Interviewer: What surface of the target does this binder cover?

Designer: The target is a DOMON-like domain-containing protein from unclassified Gammaproteobacteria. The binder, a nanobody, covers a patch of strands, loops and a little helix, where aromatic side chains mix with charged ones. The structures and outcomes here all come from computation, not measurement.

Interviewer: The target sequence is: MSLPAATTLLCSYSLHGEVGRVLLSGPGDGHRADGLWRHTCFEAFIAAPGVPGYFEFNFSPTLAWAAYQFTDYRDGMAPASLTRAPGLQVRRSSEQLELTATVHLGGLTGLSEAPALRLALAAAIEDDRGRLSYWALEHPPGRPDFHHPESFTMELRRT

The starting nanobody, numbered sequentially rather than by an antibody scheme, is: QVQLQESGGGLVQAGGSLRLSCTTSGLTSYRSSVSWFRQAPGEEREFVGAIDVYFGTADYADSVKGRFTISRDNAKNTFYLQMNSLKTEDTAVYYCAAVDFGFGRFADLYDYWGQGTQVTVSS

Predicted complex (target, then binder):
Amino acid sequence: MSLPAATTLLCSYSLHGEVGRVLLSGPGDGHRADGLWRHTCFEAFIAAPGVPGYFEFNFSPTLAWAAYQFTDYRDGMAPASLTRAPGLQVRRSSEQLELTATVHLGGLTGLSEAPALRLALAAAIEDDRGRLSYWALEHPPGRPDFHHPESFTMELRRT
Amino acid sequence: QVQLQESGGGLVQAGGSLRLSCTTSGLTSYRSSVSWFRQAPGEEREFVGAIDVYFGTADYADSVKGRFTISRDNAKNTFYLQMNSLKTEDTAVYYCAAVDFGFGRFADLYDYWGQGTQVTVSS
């Protein structure tokens, strides 16, 4: 018997403006690496309603990536055990940076069979002066807290 | 509630070494960072270095690279600034600072600050 059919999640990020002023430094070559959020990094947080815990994915424009699982809000963090690495594609011009990440949900505990998923999408953008700015789809007032349950504001339903 | 307390400041001769401590409580996020800043009289606060609490990766200002090292204890509650080959221009009040989510060299990133400890480097 195979695993249940994997659901593939496509995360697309587009940055517009003076992209040449965005630092794209950090680990490269498609390796799994930690701490990518300390540099330019696109992020996805994935949970299922009624299932404890969630997953965090980090995607670097250098094609490095990371995945973590949490057993509760900011608790029990460990590297996620994946059956398949996320697929990354990056396109860049002087005025646009696009990153597309394919996330395979099969093997993600509690997510592969869930009738719905809750998502938060975010980015850390480092400019050529080394200043990071954080961008979120939605978050509580104040500095973004992507791990807070209220930050998981997007829902996808299986058909 | 996050709380920070510095210790270990004092008077030291140029070329000497000093270790500062920052004892923390209440930092819980894996994306927390602890940093050191310094401020000489009449100057703006200057970044010295920062450490990622969970993974232990550090970044340093160019003026201190190779001379200063940030480390932590096994319980991740105390962070150290080891200052070697001290120069008179290192004289300042040293502050530790922390944030629950972030990493970087700009002071406005950090939400929590210690009271500071004076380091004086004599010639």

The first trial is Y54→V. Is the predicted binder better, worse or equivalent?

Designer: Worse. The binder's Y54, in CDR2, rests against the target's M77. Valine may be too short to replace it, but the variant has no reliable placement on the target, so that is an inference. The starting design remains the running best.

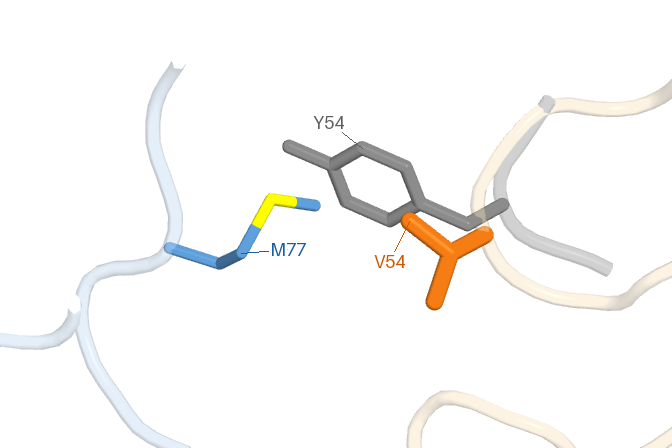
Y54→V beside the target's M77, with the old side chain gray, the new one orange and target residues blue. Only one of the repeated predictions is pictured each time, with dashes for its possible hydrogen bonds; some don't hold up in repeat predictions, and the text doesn't count them.

Interviewer: With F106→E, is the binder expected to hold on as well as before?

Designer: No, less well. F106, in the binder's CDR3, lies against the target's R131. Glutamate might seem a natural partner for arginine, but no trustworthy pose emerges, and the lost ring may matter more than the added charge. F106 stays.

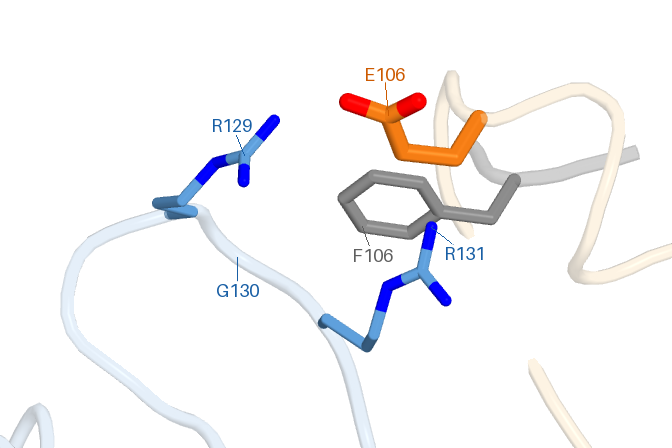
F106→E with the target's R129, G130 and R131.

Interviewer: Does Y54→F strengthen or weaken the modelled complex?

Designer: It weakens it, so we drop it. Phenylalanine keeps the ring that meets the target's M77 and removes only the hydroxyl, yet its placement is uncertain. Together with valine, this suggests that a purely hydrophobic side chain suits the position poorly.

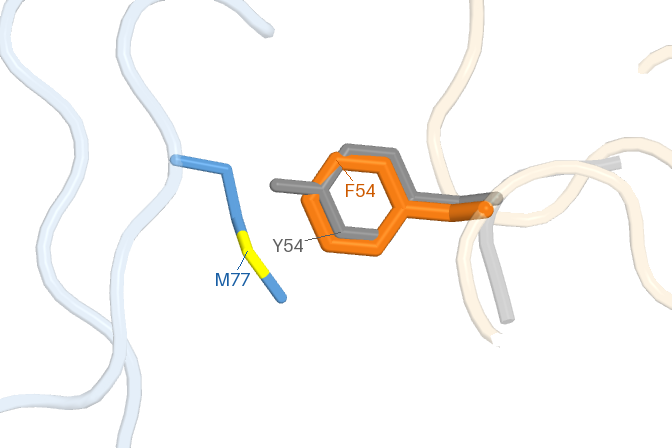
Y54→F beside the target's M77.

Interviewer: How do the predictions judge T57→Q?

Designer: As a far better binder. T57, in CDR2, packs against the target's R38 and hydrogen-bonds to it. Glutamine does both and also hydrogen-bonds to the backbone of the target's D34, so its longer polar reach probably helps. The change enters the running best.

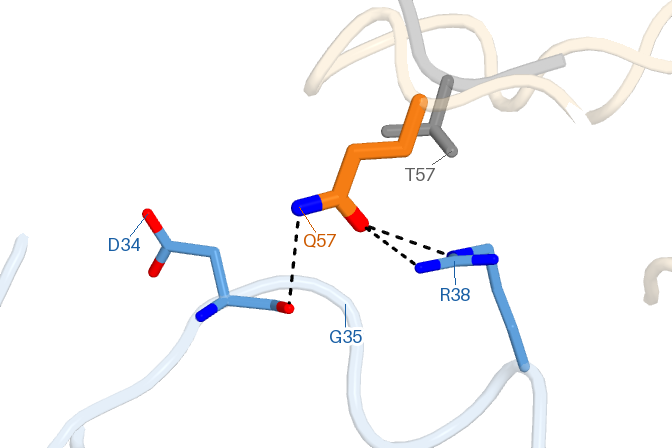
T57→Q with the target's D34, G35 and R38.

Interviewer: Does the predicted grip hold up after F103→W?

Designer: Yes, and it improves. In CDR3, F103 touches the target's W37 and R38, whereas tryptophan touches R38 and L132. The binder's F106 also loses contact with the target's G130. The broader ring may cover this surface better, though the exchange of contacts does not establish that. W103 joins Q57 in the running best.

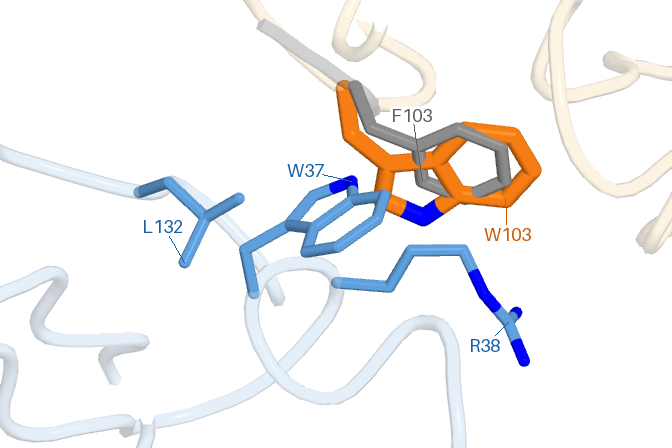
F103→W with the target's W37, R38 and L132.

Interviewer: What does Y30→F do to the computed strength of the complex?

Designer: It weakens it greatly. Y30, in CDR1, nestles among the target's W37, E56, F70, M77 and H147, and hydrogen-bonds to E56. Phenylalanine has no hydroxyl to offer that carboxylate, and the model finds no dependable pose. The hydrogen bond looks important, and Y30 stays.

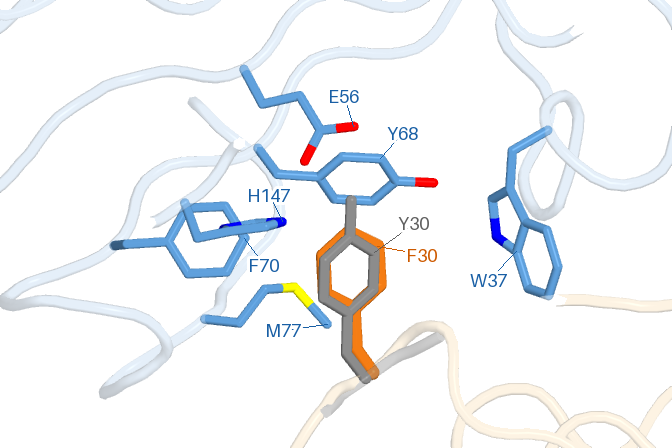
Y30→F among the target's W37, E56, Y68, F70, M77 and H147.

Interviewer: Is Y54→E predicted to be better, worse or equivalent?

Designer: Better. Glutamate packs against the target's M77, as tyrosine does. Elsewhere, the binder's Y30 gains packing with the target's R74 and a hydrogen bond to H147, and the binder's F55 reaches the target's G35. The binder's D100 loses its salt bridge to R74.

Interviewer: Why might glutamate differ from valine and phenylalanine?

Designer: Like tyrosine, it has a polar tip on a stem that can pack, and the gain may come from its neighbors settling differently. Those earlier changes were made on the starting design, though, so the comparison is imperfect. The running best now carries E54, Q57 and W103.

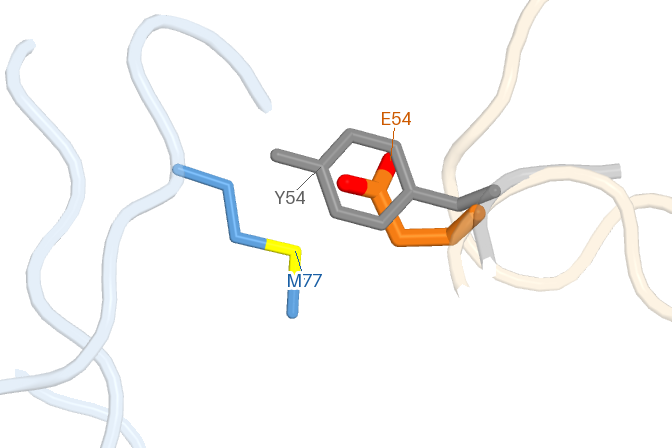
Y54→E beside the target's M77.

Interviewer: Is the S33→R variant expected to hold the target as well?

Designer: No, far less well. S33, in CDR1, only grazes the target's W37. Arginine is much larger and charged, so crowding is plausible, but there is no credible pose in which to check. We keep serine.

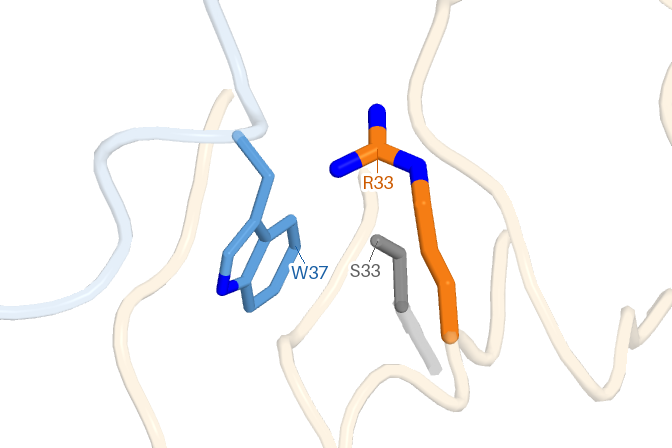
S33→R beside the target's W37.

Interviewer: Does F106→Y strengthen or weaken predicted binding?

Designer: Neither, as it comes out about the same. F106 now lies against the target's R129 and R131. Tyrosine keeps the R131 contact and hydrogen-bonds to the backbone of R129, with no clear net gain. Either ring seems to serve, and the running best keeps phenylalanine.

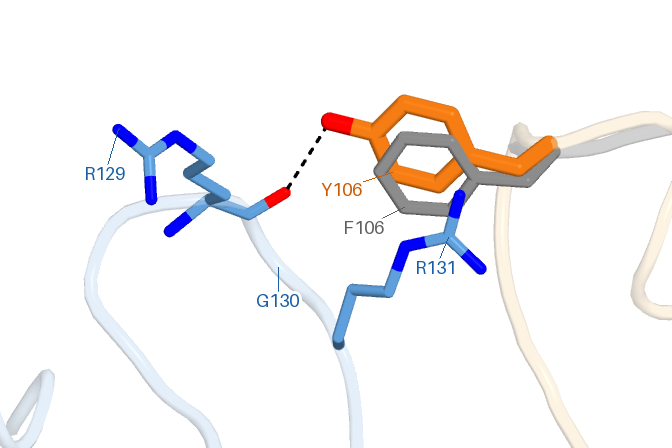
F106→Y with the target's R129, G130 and R131.

Interviewer: What is the computed verdict on S33→I?

Designer: A far worse binder, so we discard it. Serine brushes the target's W37, but isoleucine makes no lasting contact with the target. The binder's Y30 loses its packing with the target's R74 and its hydrogen bond to H147, and the binder's D52 stops packing against the target's R38. New contacts form, from Y30 to the target's Y68 and from the backbones of the binder's Y30 and D100 to R74, but evidently do not compensate. Extra bulk here seems to disturb the neighbors.

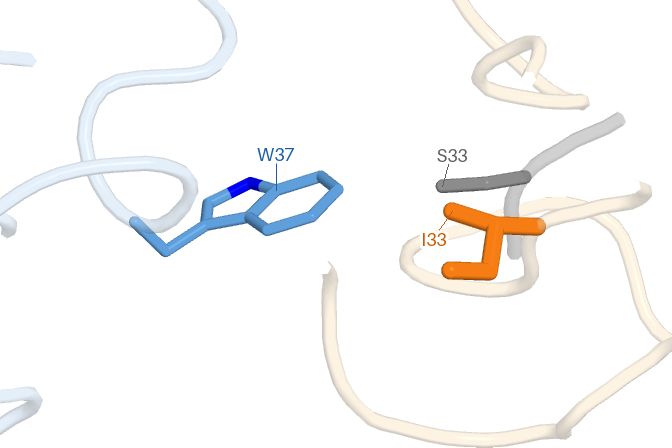
S33→I beside the target's W37.

Interviewer: With R31→N, does the modelled binder hold on as before?

Designer: No, much less well. R31, in CDR1, packs against the target's W37 and forms salt bridges with E43 and E56 in the target's strands. Asparagine is short and neutral, so it cannot supply those bridges, which may be why its pose is unresolved. R31 stays.

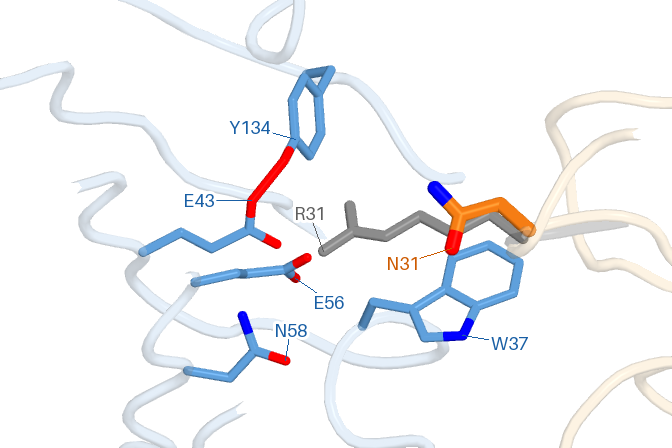
R31→N, laid onto the earlier design's pose, with the target's W37, E43, E56, N58 and Y134.

Interviewer: Does F106→G make the predicted complex stronger or weaker?

Designer: Much weaker. Glycine gives up the ring's packing against the target's R129 and R131 and makes no stable contact of its own. The binder's D108 also loses its salt bridge to R131, and the binder's F101 leaves the target's R74. The ring probably helps position CDR3, which glycine may loosen. We keep F106.

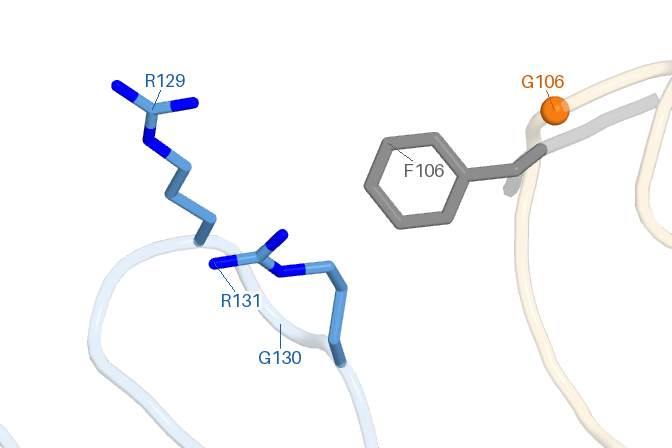
F106→G with the target's R129, G130 and R131.

Interviewer: Is R31→M a better, worse or equivalent binder in the model?

Designer: Far worse, and it is not kept. Methionine is long and could in principle pack against the target's W37, but it has no charge for E43 and E56. The model cannot place this variant with any certainty. With asparagine, that points to positive charge as the missing ingredient.

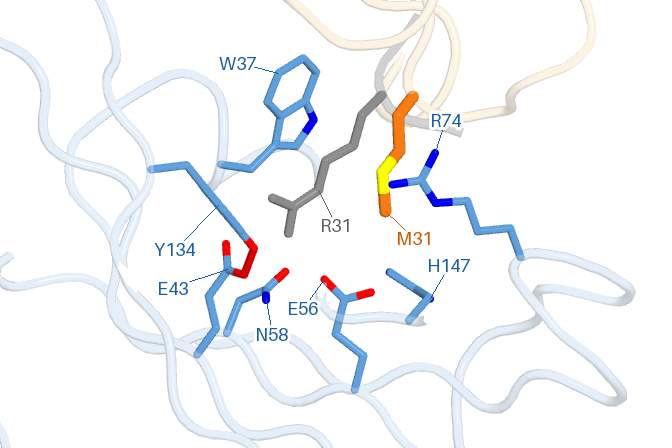
R31→M, laid onto the earlier design's pose, with the target's W37, E43, E56, N58, R74, Y134 and H147.

Interviewer: Does the expected hold on the target survive Y30→S?

Designer: No, it is far weaker. Y30 now hydrogen-bonds to the target's E56 and H147 and packs against F70, R74, M77 and H147. Serine has a hydroxyl but lacks the ring and its reach, and no convincing pose results. A hydroxyl alone seems insufficient, so tyrosine stays.

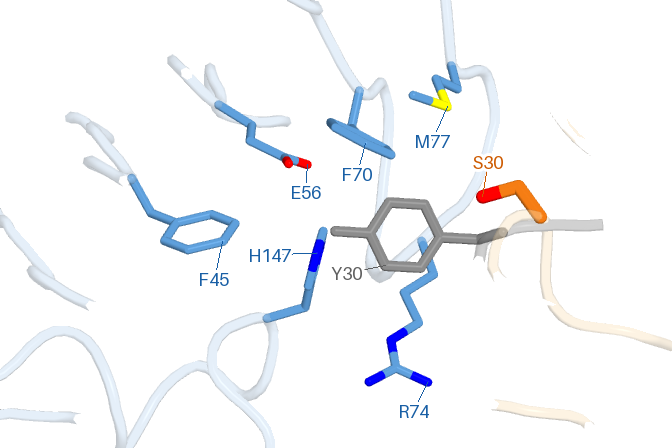
Y30→S, laid onto the earlier design's pose, with the target's F45, E56, F70, R74, M77 and H147.

Interviewer: Does F106→Q strengthen or weaken the computed complex?

Designer: It weakens it. Glutamine still touches the target's R131 but no longer R129. The binder's Y30 also loses contact with the target's R74, and the binder's F55 with the target's G35. Across the changes here, an aromatic face seems best suited to these arginines. F106 remains.

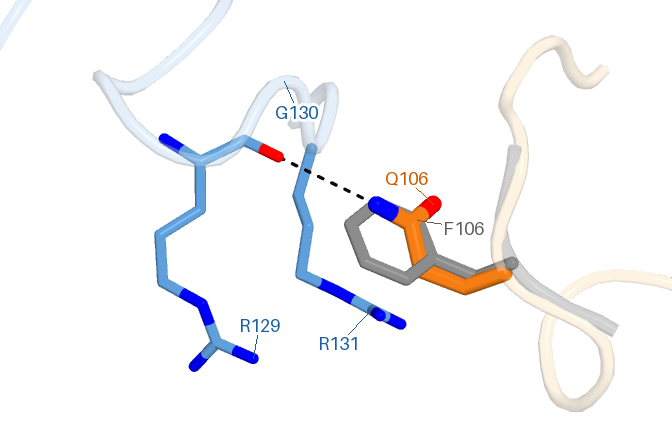
F106→Q with the target's R129, G130 and R131.

Interviewer: How does Y30→G fare in the predictions?

Designer: Far worse. Tyrosine's hydrogen bonds and broad packing give way to faint contact with the target's W37 and R74, and the binder's F101 loses R74. The binder's D52 gains contact with the target's W37, F101 with the target's F146, and the binder's D111 forms a salt bridge with the target's R143. These apparently cannot replace the tyrosine, so we keep it.

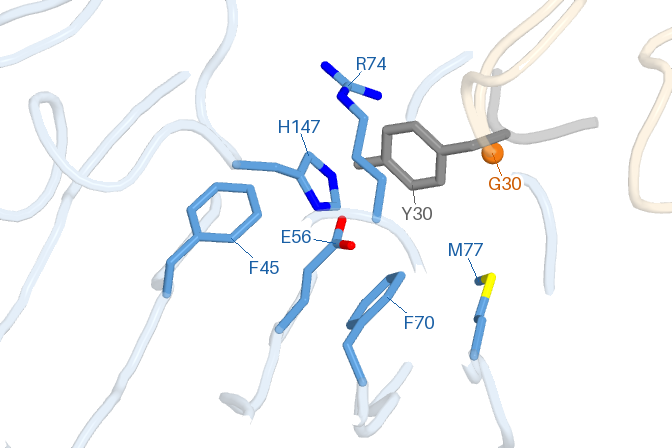
Y30→G with the target's F45, E56, F70, R74, M77 and H147.

Interviewer: Which design is best overall?

Designer: The one carrying T57→Q, F103→W and Y54→E. It is predicted to bind far better than the start, with a confidently modelled interface. Its sequence is: QVQLQESGGGLVQAGGSLRLSCTTSGLTSYRSSVSWFRQAPGEEREFVGAIDVEFGQADYADSVKGRFTISRDNAKNTFYLQMNSLKTEDTAVYYCAAVDFGWGRFADLYDYWGQGTQVTVSS

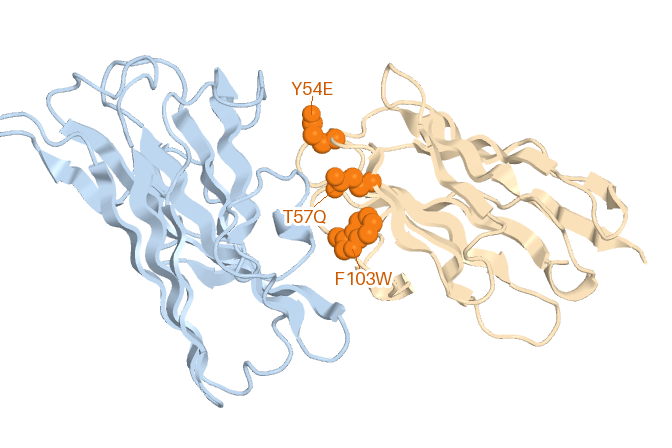
The whole final complex, with the target pale blue, the binder pale orange and side chains that differ from the start as orange spheres.

Interviewer: What does this target want from a binder?

Designer: In CDR1, the predictions favor tyrosine at 30, with both ring and hydroxyl, and arginine at 31 to meet the target's E43 and E56. They favor a small residue at 33.

In CDR2, they favor glutamate at 54 beside the target's M77 and glutamine at 57 against its R38. In CDR3, they favor tryptophan at 103, on the target's W37 and R38 in the final model, and phenylalanine or tyrosine at 106 against its R129 and R131. The binder's D52 and D108 supply salt bridges, and its F55 and F101 add packing, though no trial tests them.

The changes to avoid, by these predictions, are trimming Y30, neutralizing R31, adding bulk at 33, making 54 purely hydrophobic and removing the ring at 106.